Reading a minibinder design against a DUF2383 protein, one replacement at a time

The surface this binder covers is mostly helical. It runs along two long helices of the target, takes in the loop at the end of the first, and has a few outlying residues at its margins. Greasy side chains such as leucine, methionine and alanine sit in the middle, and charged ones, both acidic and basic, are scattered through and around them. A binder here has to bury nonpolar surface and match charges too.

The target is a DUF2383 domain-containing protein from Fulvivirga, and the sequence shown may be only one domain of it. The binder is a 63-residue minibinder: two helices joined by a loop, with a short loop at the front.

Target sequence: MRKMRLLIAAFVMGFCATVANAQSEEITDENLRRYALMMETVDAMKSEISVLTNEMIKNQEGMTGKRYLELSKGEGEPASEFEQKFMENITKMQDERKEAIGDVVQILATKMLPDGGKAYKAIKSALGSDESVKSRYNAILAEIQSPAEGA

Starting binder: QKFFSSDEEFEELQKRFFVFIAKKFKKKFKRIRRRSGVPDELLDIKQEAFNYYLSYKKRRLRQ

Predicted complex (target, then binder):
């Protein structure tokens, strides 16, 4: 029996204690705003992977959402040759898109934020560990997304 | 055939959804441009990244 390996989120909570060395560089509201603006684009691209995956499952005769989940977890009946090929194609599509999104992140981090990507990394780490930065960031998100601004 | 058992059929389905994804991004980008206080430089950089993503996918689909 072969398990399907889905690499949807190999999130590795790295030990980012070294971000504290950025105390010589204050995380500014301007840079938090730039980070929020770039992440709108990145998050939209990530969410489209899920949409495309669901559409491909829906349009694949002989596949259901329930069966897809079984296959992804290595549960239920062993995968047929057809099912193995389908899961390989889905994984290939997801990996290709994740790679392209990684390139986009690098472009945006180096061009929208200062220090060749260091500000991006400092903010990303602080959003995971610093409640003050997280609170400031959420306030900026609310301002950016305000409907009154788009009237 | 409705089964996507060949790489060619799978790529054709991806091609059709490429247009759908591009339309959603263009609509979202137009909303972002309406916001006051967003510097033009940042909008141009986001447009560059969007164009990169579309051209990467377009090149993959044409091969």
């Amino acid at each position: 029996m072969r398990k399907m390996r889905l690499l949807i989120a190999a999130f590795v909570m790295g030990f980012c204690a070294t971000v504290a060395n950025a105390q010589s560089e204050e995380i500014t509201d301007e840079n938090l705003r730039r980070y929020a603006l770039m992440m709108e684009t990145v998050d939209a691209m990530k969410s489209e992977i899920s949409v495309l995956t669901n559409e491909m499952i829906k349009n694949q005769e002989g596949m259901t959402g329930k069966r897809y989940l079984e296959l992804s977890k290595g549960e239920g009946e062993p995968a047929s040759e057809f099912e193995q090929k389908f899961m390989e194609n889905i994984t290939k599509m997801q990996d290709e898109r994740k790679e392209a999104i990684g390139d986009v992140v690098q472009i945006l981090a180096t061009k929208m934020l200062p220090d060749g990507g260091k500000a991006y990394k400092a903010i990303k780490s602080a959003l995971g560990s610093d409640e003050s930065v997280k609170s400031r960031y959420n306030a900026i998100l609310a301002e950016i997304q305000s409907p009154a601004e788009g009237a | 055939q409705k089964f996507f058992s060949s790489d060619e059929e799978f790529e054709e389905l991806q091609k059709r959804f490429f247009v759908f994804i591009a339309k959603k991004f263009k609509k979202k980008f137009k909303r972002i441009r309406r916001r006051s206080g967003v510097p033009d430089e940042l909008l141009d950089i986001k447009q560059e990244a969007f164009n990169y993503y579309l051209s990467y996918k377009k090149r993959r689909l044409r091969q």

On the target, the first helix contributes residues from E30 to N59, the loop after it gives Q60 and E61, and the second long helix contributes residues from F82 to M112. In the starting model, binder helix 1 lies mainly along the first of these, with F10, F17 and F25 facing it. Binder helix 2 uses Y52, Y53 and Y56 against the second. Structures and binding calls alike are computed here, not measured in a lab. Each variant is compared with the incumbent, the best design so far, and its replacements are kept only if it takes over that place.

The first variant carries Q14→K, F25→D and L42→E. Predicted binding is weaker, and the incumbent stays. In the incumbent, binder Q14 touches target M56 and M93, F25 sits in helix 1 against target A44, M45 and E48, and L42 opens helix 2 against target R34 and M112. The model doesn't settle on a placement for the variant, so there are no new contacts to read. One likely factor is F25→D, which swaps a large nonpolar ring for a negative charge close to target E48, but the three replacements can't be separated.

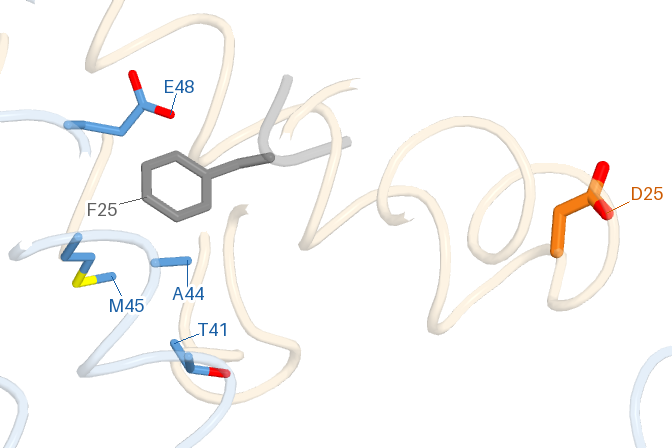
Close-up of F25→D laid onto the earlier design's pose, with the old side chain gray, the new one orange and target residues T41, A44, M45 and E48 blue. Throughout, dashed lines are the polar contacts of just the one model drawn; the discussion ignores those that don't recur across predictions.

Next come K24→P, I32→V and A49→V. This variant is predicted to bind more weakly, so none of the three is kept. K24, in helix 1, has no steady target contact beforehand. I32, near the end of that helix, rests against target E40, and A49, in helix 2, lies against target L108. No dependable pose comes back. Valine is bulkier than alanine, which may be awkward where A49 meets L108, though the other two replacements could matter as much.

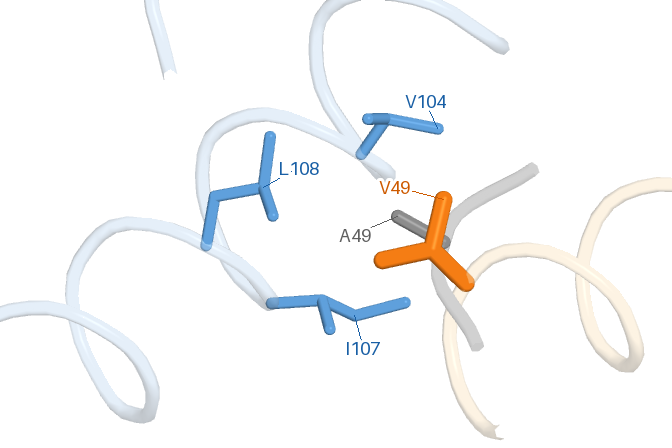
Close-up of A49→V, with target residues V104, I107 and L108.

Another variant combines E48→D, Y52→L and R60→Y, all in helix 2. Together they are predicted to be harmful, and the incumbent is unchanged. Binder E48 forms a salt bridge with target K111, Y52 hydrogen-bonds to target D103 and also touches I107, and R60 pairs with target E96. The new arrangement can't be read with any confidence. Leucine has no hydroxyl and can't replace the tyrosine's hydrogen bond to D103, which may be part of the cost.

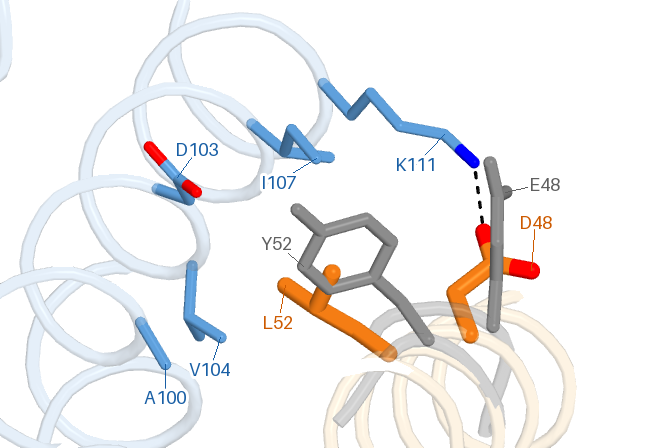
Close-up of Y52→L and E48→D, with target residues A100, D103, V104, I107 and K111.

Then F3→M, L13→Q and A49→V are tried together. Predicted binding is weaker, and the incumbent holds. F3, in the front loop, rests on target E61. L13, in helix 1, only grazes target N59, and A49 meets L108 as before. The variant has no trustworthy placement. Methionine lacks phenylalanine's aromatic ring, so the contact at E61 may suffer, but A49→V is present again and the blame can't be divided.

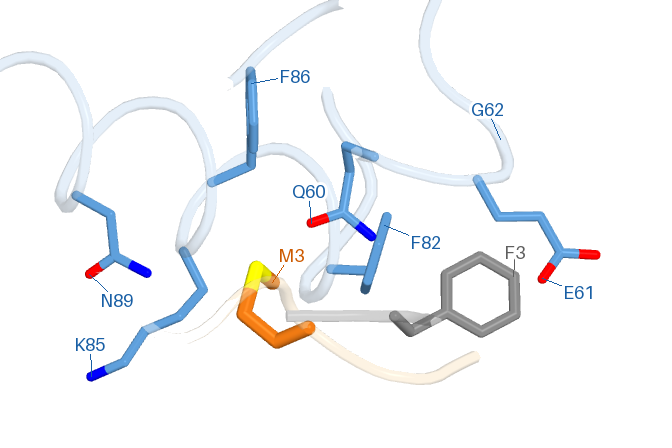
Close-up of F3→M, with target residues Q60, E61, G62, F82, K85, F86 and N89.

D7→N and Y53→D make up the next variant. It is predicted to bind more weakly and is set aside. D7, at the start of helix 1, forms a salt bridge with target K85. Y53, in the middle of helix 2, lies against target M45, A100 and I101. What replaces these contacts is unclear, because the pose isn't reliable. Y53→D puts a negative charge where the neighbors are nonpolar, a plausible reason for the loss, while D7→N gives up the charge facing K85.

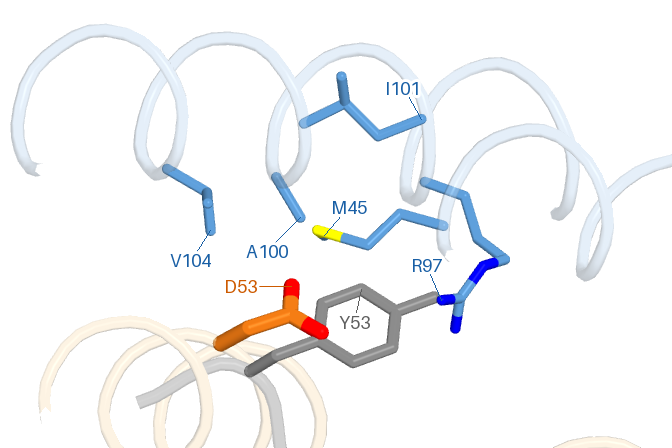
Close-up of Y53→D, with target residues M45, R97, A100, I101 and V104.

F3→L, S36→Q and A49→L follow. The set is predicted to be harmful, so the incumbent keeps F3, S36 and A49. F3 rests on target E61, S36 in the connecting loop just reaches target E149, and A49 sits against target L108. Once more the model offers no firm position for the new side chains. Leucine is much larger than alanine, so crowding at position 49 is a reasonable suspicion, not a demonstrated cause.

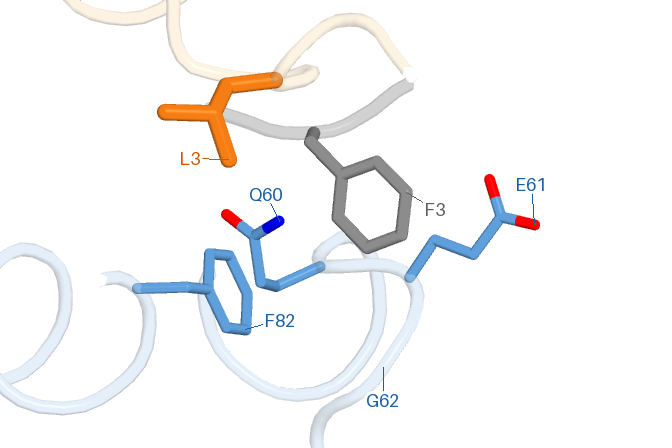
Close-up of F3→L laid onto the earlier design's pose, with target residues Q60, E61, G62 and F82.

The next pair is F4→P and L42→P. Predicted binding is weaker, and neither proline is carried forward. F4, in the front loop, covers target Q60, while L42, at the start of helix 2, covers target R34 and M112. The variant's own contacts can't be trusted. Proline is smaller than either side chain it replaces, so less surface may be buried at both ends, but the pair was only tried together.

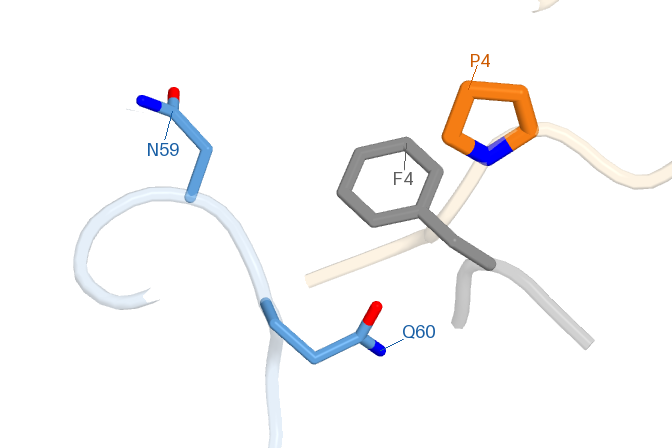
Close-up of F4→P laid onto the earlier design's pose, with target residues N59 and Q60.

Now F10→R, I21→M and E48→R. This variant is predicted to bind more weakly, and the incumbent remains. F10, in helix 1, lies against target M56, N89 and I90; I21, further along, touches target E48; and binder E48, in helix 2, pairs with target K111. The pose is too uncertain to show what follows. E48→R would face K111 with a like charge instead of an opposite one, which probably hurts, though F10→R also costs an aromatic ring.

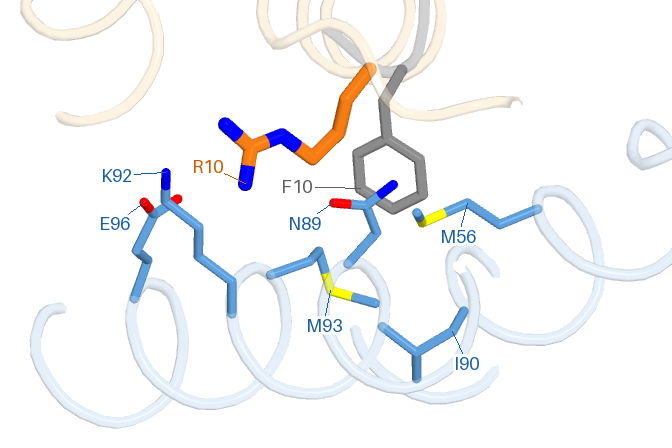
Close-up of F10→R, with target residues M56, N89, I90, K92, M93 and E96.

F17→H and I21→M are next, both in helix 1. They are predicted to be harmless: binding comes out about the same, and the incumbent is retained. F17 touches target L52 and E55, whereas H17 touches target E48, V51 and L52. M21 keeps the contact I21 had with target E48. Elsewhere, binder I32 loses its contact with target E40. Histidine is still aromatic, which may help it hold L52 despite being more polar.

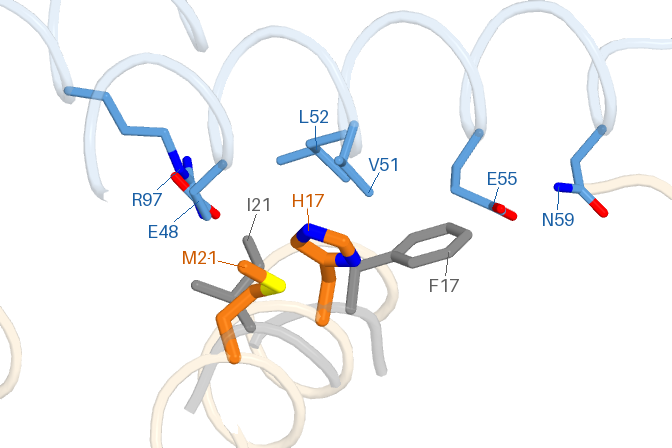
Close-up of F17→H and I21→M, with target residues E48, V51, L52, E55, N59 and R97.

The following variant has F4→L, F25→A and L42→E. Predicted binding is weaker, and all three are dropped. Before the change, F4 covers target Q60, F25 fills the space by target A44, M45 and E48, and L42 lies on target R34 and M112. No clear replacement contacts emerge. Alanine is far smaller than phenylalanine, so F25→A probably leaves a gap, but this variant alone can't say whether the other two help or hurt.

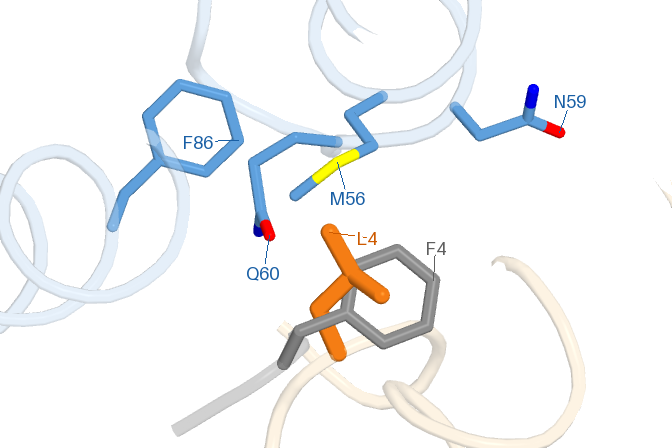
Close-up of F4→L, with target residues M56, N59, Q60 and F86.

Q1→P is tried by itself. It is predicted to be helpful, and P1 becomes part of the incumbent. Q1, the first residue of the front loop, has no lasting contact with the target, while P1 rests on target E61, beside F3. Since nothing else changes, the gain belongs to this replacement. Trading a polar side chain for a nonpolar one that finds a contact is a sensible explanation, though one small contact may not be the whole story.

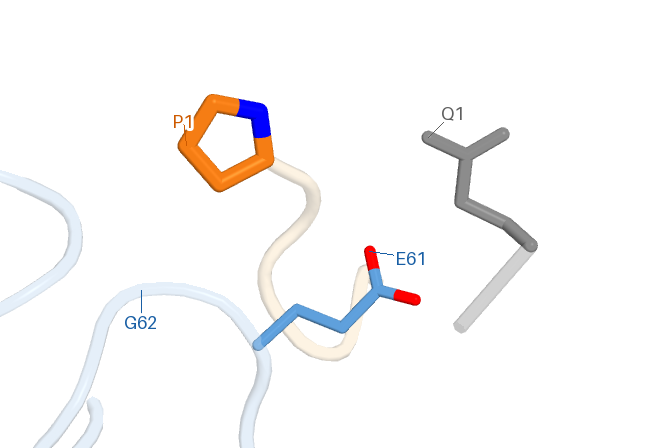
Close-up of Q1→P, the old binder laid onto the new pose, with target residues E61 and G62.

With P1 in place, K28→L, I32→F and L42→E go in together. Predicted binding is stronger, and all three are carried forward. K28 only skims target E40, and L28 only skims target A44. F32 keeps I32's contact with E40. The bigger change is at 42, where E42 forms salt bridges with target R33 and R34 and still touches M112, despite having target E30, a like charge, nearby. Two contacts disappear: F10 with target I90, and K46's hydrogen bond to target T41. The new charge pairing may drive the gain, but the three arrive as a set.

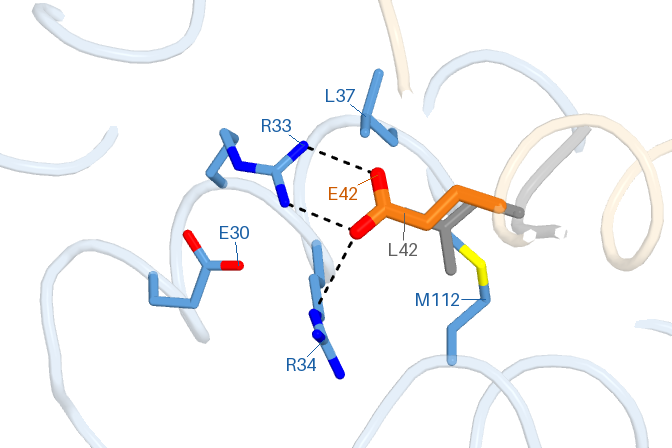
Close-up of L42→E, with target residues E30, R33, R34, L37 and M112.

F4→L and K57→Q come next. The variant is predicted to bind more tightly, and both join the incumbent. F4 now lies on target M56, Q60 and F86. L4 keeps M56 and Q60, adds N59, gives up F86, and its backbone hydrogen-bonds to target Q60 and N89. K57, late in helix 2, has no steady contact, while Q57 hydrogen-bonds to target R97 and rests on it. Losing a positive charge near R97 plausibly helps, but the two effects aren't separated.

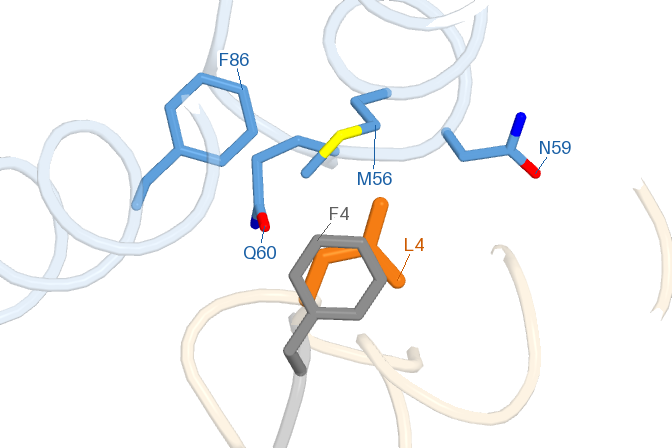
Close-up of F4→L, with target residues M56, N59, Q60 and F86.

Three replacements follow: F17→I, K46→M and Y53→F. Predicted binding is weaker, and the incumbent stays. I17 keeps target L52 but trades V51 for E55. K46 has a salt bridge with target E40 and a side-chain hydrogen bond to the backbone of target L37; M46 has only packing, on L37 and M112. F53 keeps all of Y53's contacts, with M45, A100 and I101. Elsewhere, F25 gains target T41, and F32 gains L37 and I144, but F10 loses N89, and the salt bridges from D7 to K85 and R35 to E40 vanish. Lost charge pairing, including K46's, is the likeliest reason.

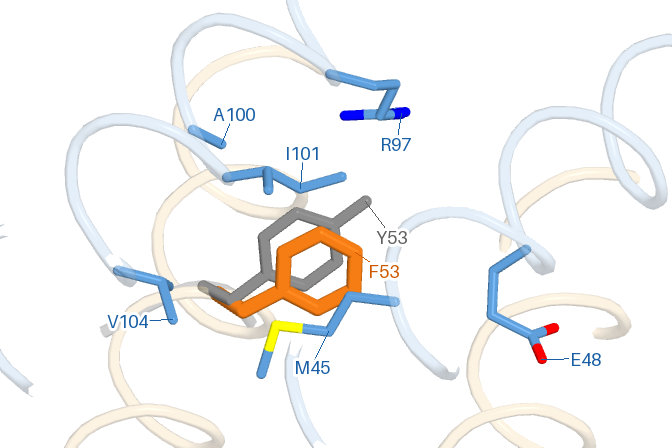
Close-up of Y53→F, with target residues M45, E48, R97, A100, I101 and V104.

Then F17→V, I21→N and A49→W. Here predicted binding is much weaker, and nothing is kept. F17 rests on target V51 and L52, I21 on target E48, and A49 on target L108. The modelled complex is too unsettled to show where the new side chains go. Tryptophan is the largest side chain there is and alanine one of the smallest, so A49→W is an obvious suspect, although it isn't tested separately.

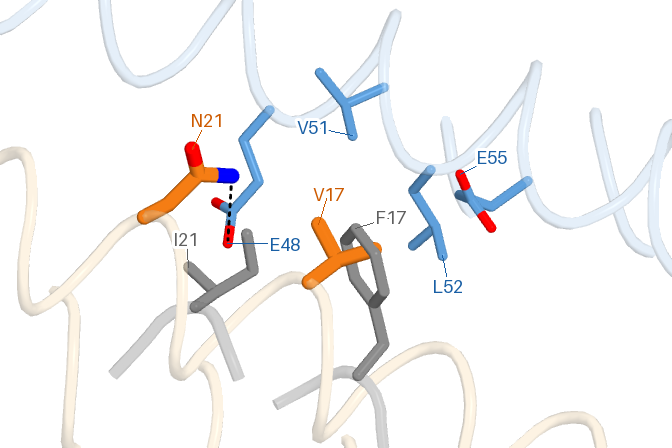
Close-up of F17→V and I21→N, with target residues E48, V51, L52 and E55.

F10→Y, F17→Q and R60→M are combined next. Together they are predicted to be helpful, and all three enter the incumbent. Y10 keeps F10's contacts with target M56 and N89 and adds K92 and M93. Q17 keeps target L52 but loses V51. M60 rests on target E96, which R60 only skims. In the front loop, the backbones of binder K2 and target E61 now hydrogen-bond. Tyrosine keeps the ring and adds a polar hydroxyl, which may suit this mixed patch, but the credit is shared.

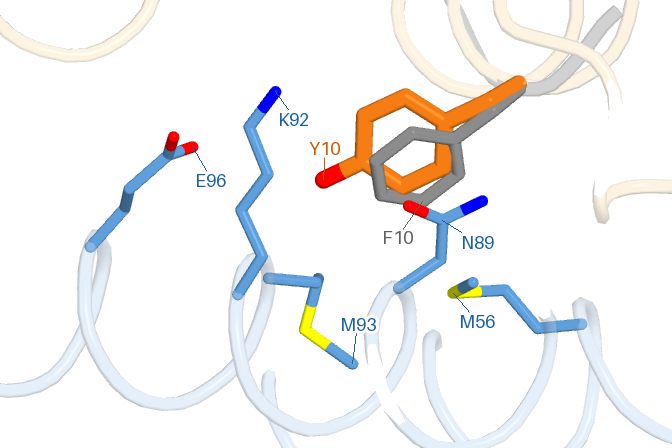
Close-up of F10→Y, with target residues M56, N89, K92, M93 and E96.

Y56→F is a single replacement in helix 2. Predicted binding is weaker, and Y56 stays. The tyrosine hydrogen-bonds to target E99 and also lies against E99 and A100. F56 keeps the packing but loses the hydrogen bond, because it has no hydroxyl. In the front loop, the K2 backbone pairing with target E61 and L4's contact with target N59 also go. The missing hydroxyl is the simplest explanation.

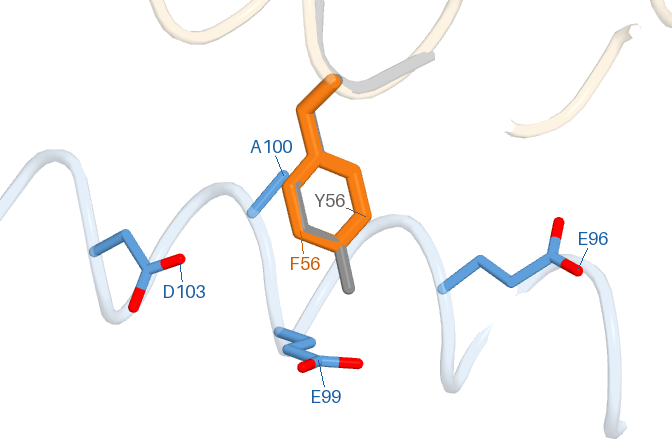
Close-up of Y56→F, with target residues E96, E99, A100 and D103.

The same Y56→F returns with L4→F and R31→Y. This variant is predicted to bind much more weakly, and the incumbent is untouched. L4 covers target M56, N59 and F86, with backbone hydrogen bonds to Q60 and N89; F4 merely brushes Q60 and N89. R31 has no steady contact, and neither does Y31. F56 again lacks the bond to E99 and now touches E96 and A100. K46 gains target M112, while K2 loses its backbone pairing with E61. Phenylalanine's greater bulk may fit position 4 poorly in this context, on top of the cost already seen at 56.

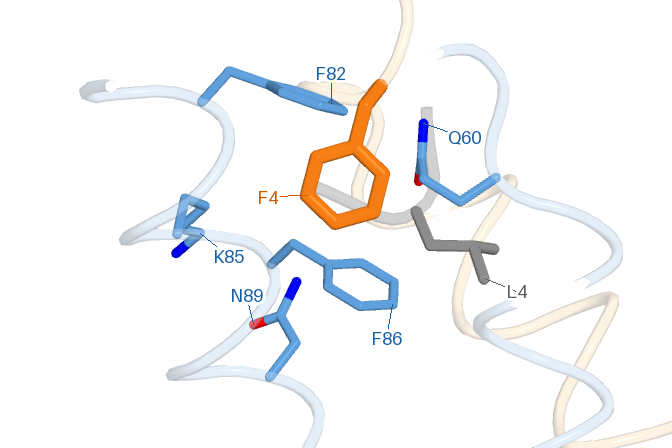
Close-up of L4→F, the old binder laid onto the new pose, with target residues Q60, F82, K85, F86 and N89.

R35→E, in the connecting loop, is also tested alone. It is predicted to bind much more weakly, and R35 is kept. R35 forms a salt bridge with target E40, while E35 has no steady contact. Around it, E42 adds packing on target R34, and K46 gains a hydrogen bond to target T41 and contact with M112, but K2's backbone pairing with E61 is lost. Those gains don't make up for it. Facing E40 with a like charge is the probable reason.

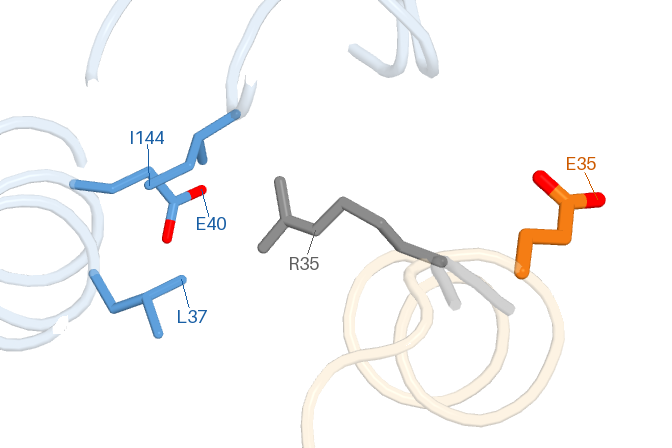
Close-up of R35→E, with target residues L37, E40 and I144.

The series ends with the incumbent that includes F10→Y, F17→Q and R60→M. It also carries Q1→P, K28→L, I32→F, L42→E, F4→L and K57→Q, and its predicted binding is much stronger than the starting design's.

Final binder: PKFLSSDEEYEELQKRQFVFIAKKFKKLFKRFRRRSGVPDEELDIKQEAFNYYLSYQKRMLRQ

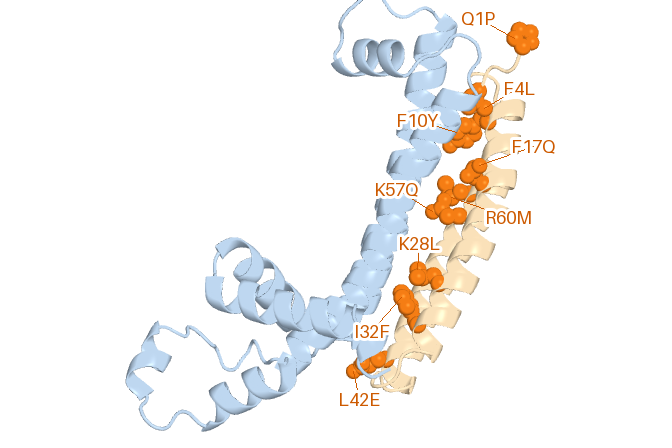
The whole final complex, with the target pale blue, the binder pale orange, and the side chains that differ from the start shown as orange spheres.

So what does this target want? The firmest lessons come from replacements tested alone. The predictions favor a positive charge at position 35 to meet target E40, a tyrosine at 56 that can hydrogen-bond to target E99, and a proline at position 1 resting on target E61.

The rest is less certain, because the edits came in groups. At 25, the predictions favor keeping the large phenylalanine by target A44 and M45, since both aspartate and alanine appear only in weaker variants. At 49, a small residue looks best beside target L108: valine, leucine and tryptophan all come with losses. Position 48 seems to want glutamate for target K111, and 46 seems to want lysine for target E40. Tyrosines at 52 and 53 are worth keeping, as is phenylalanine at 3.

Context matters at 4 and 42. Leucine at 4 and glutamate at 42 both appear in a weaker variant alongside F25→A, then in stronger ones with F25 intact. Glutamate at 42 can pair with target R33 and R34, so it deserves a place, with that caution. Position 10 favors an aromatic residue, tyrosine in the final design, over arginine. Position 17 is more forgiving of polarity, as histidine and glutamine both show. Glutamine at 57 and methionine at 60 belong to stronger variants, but neither is proven alone.

What to avoid, on these predictions, is a like charge facing target E40 or K111, extra bulk at 49, and the loss of a side chain that both packs and hydrogen-bonds.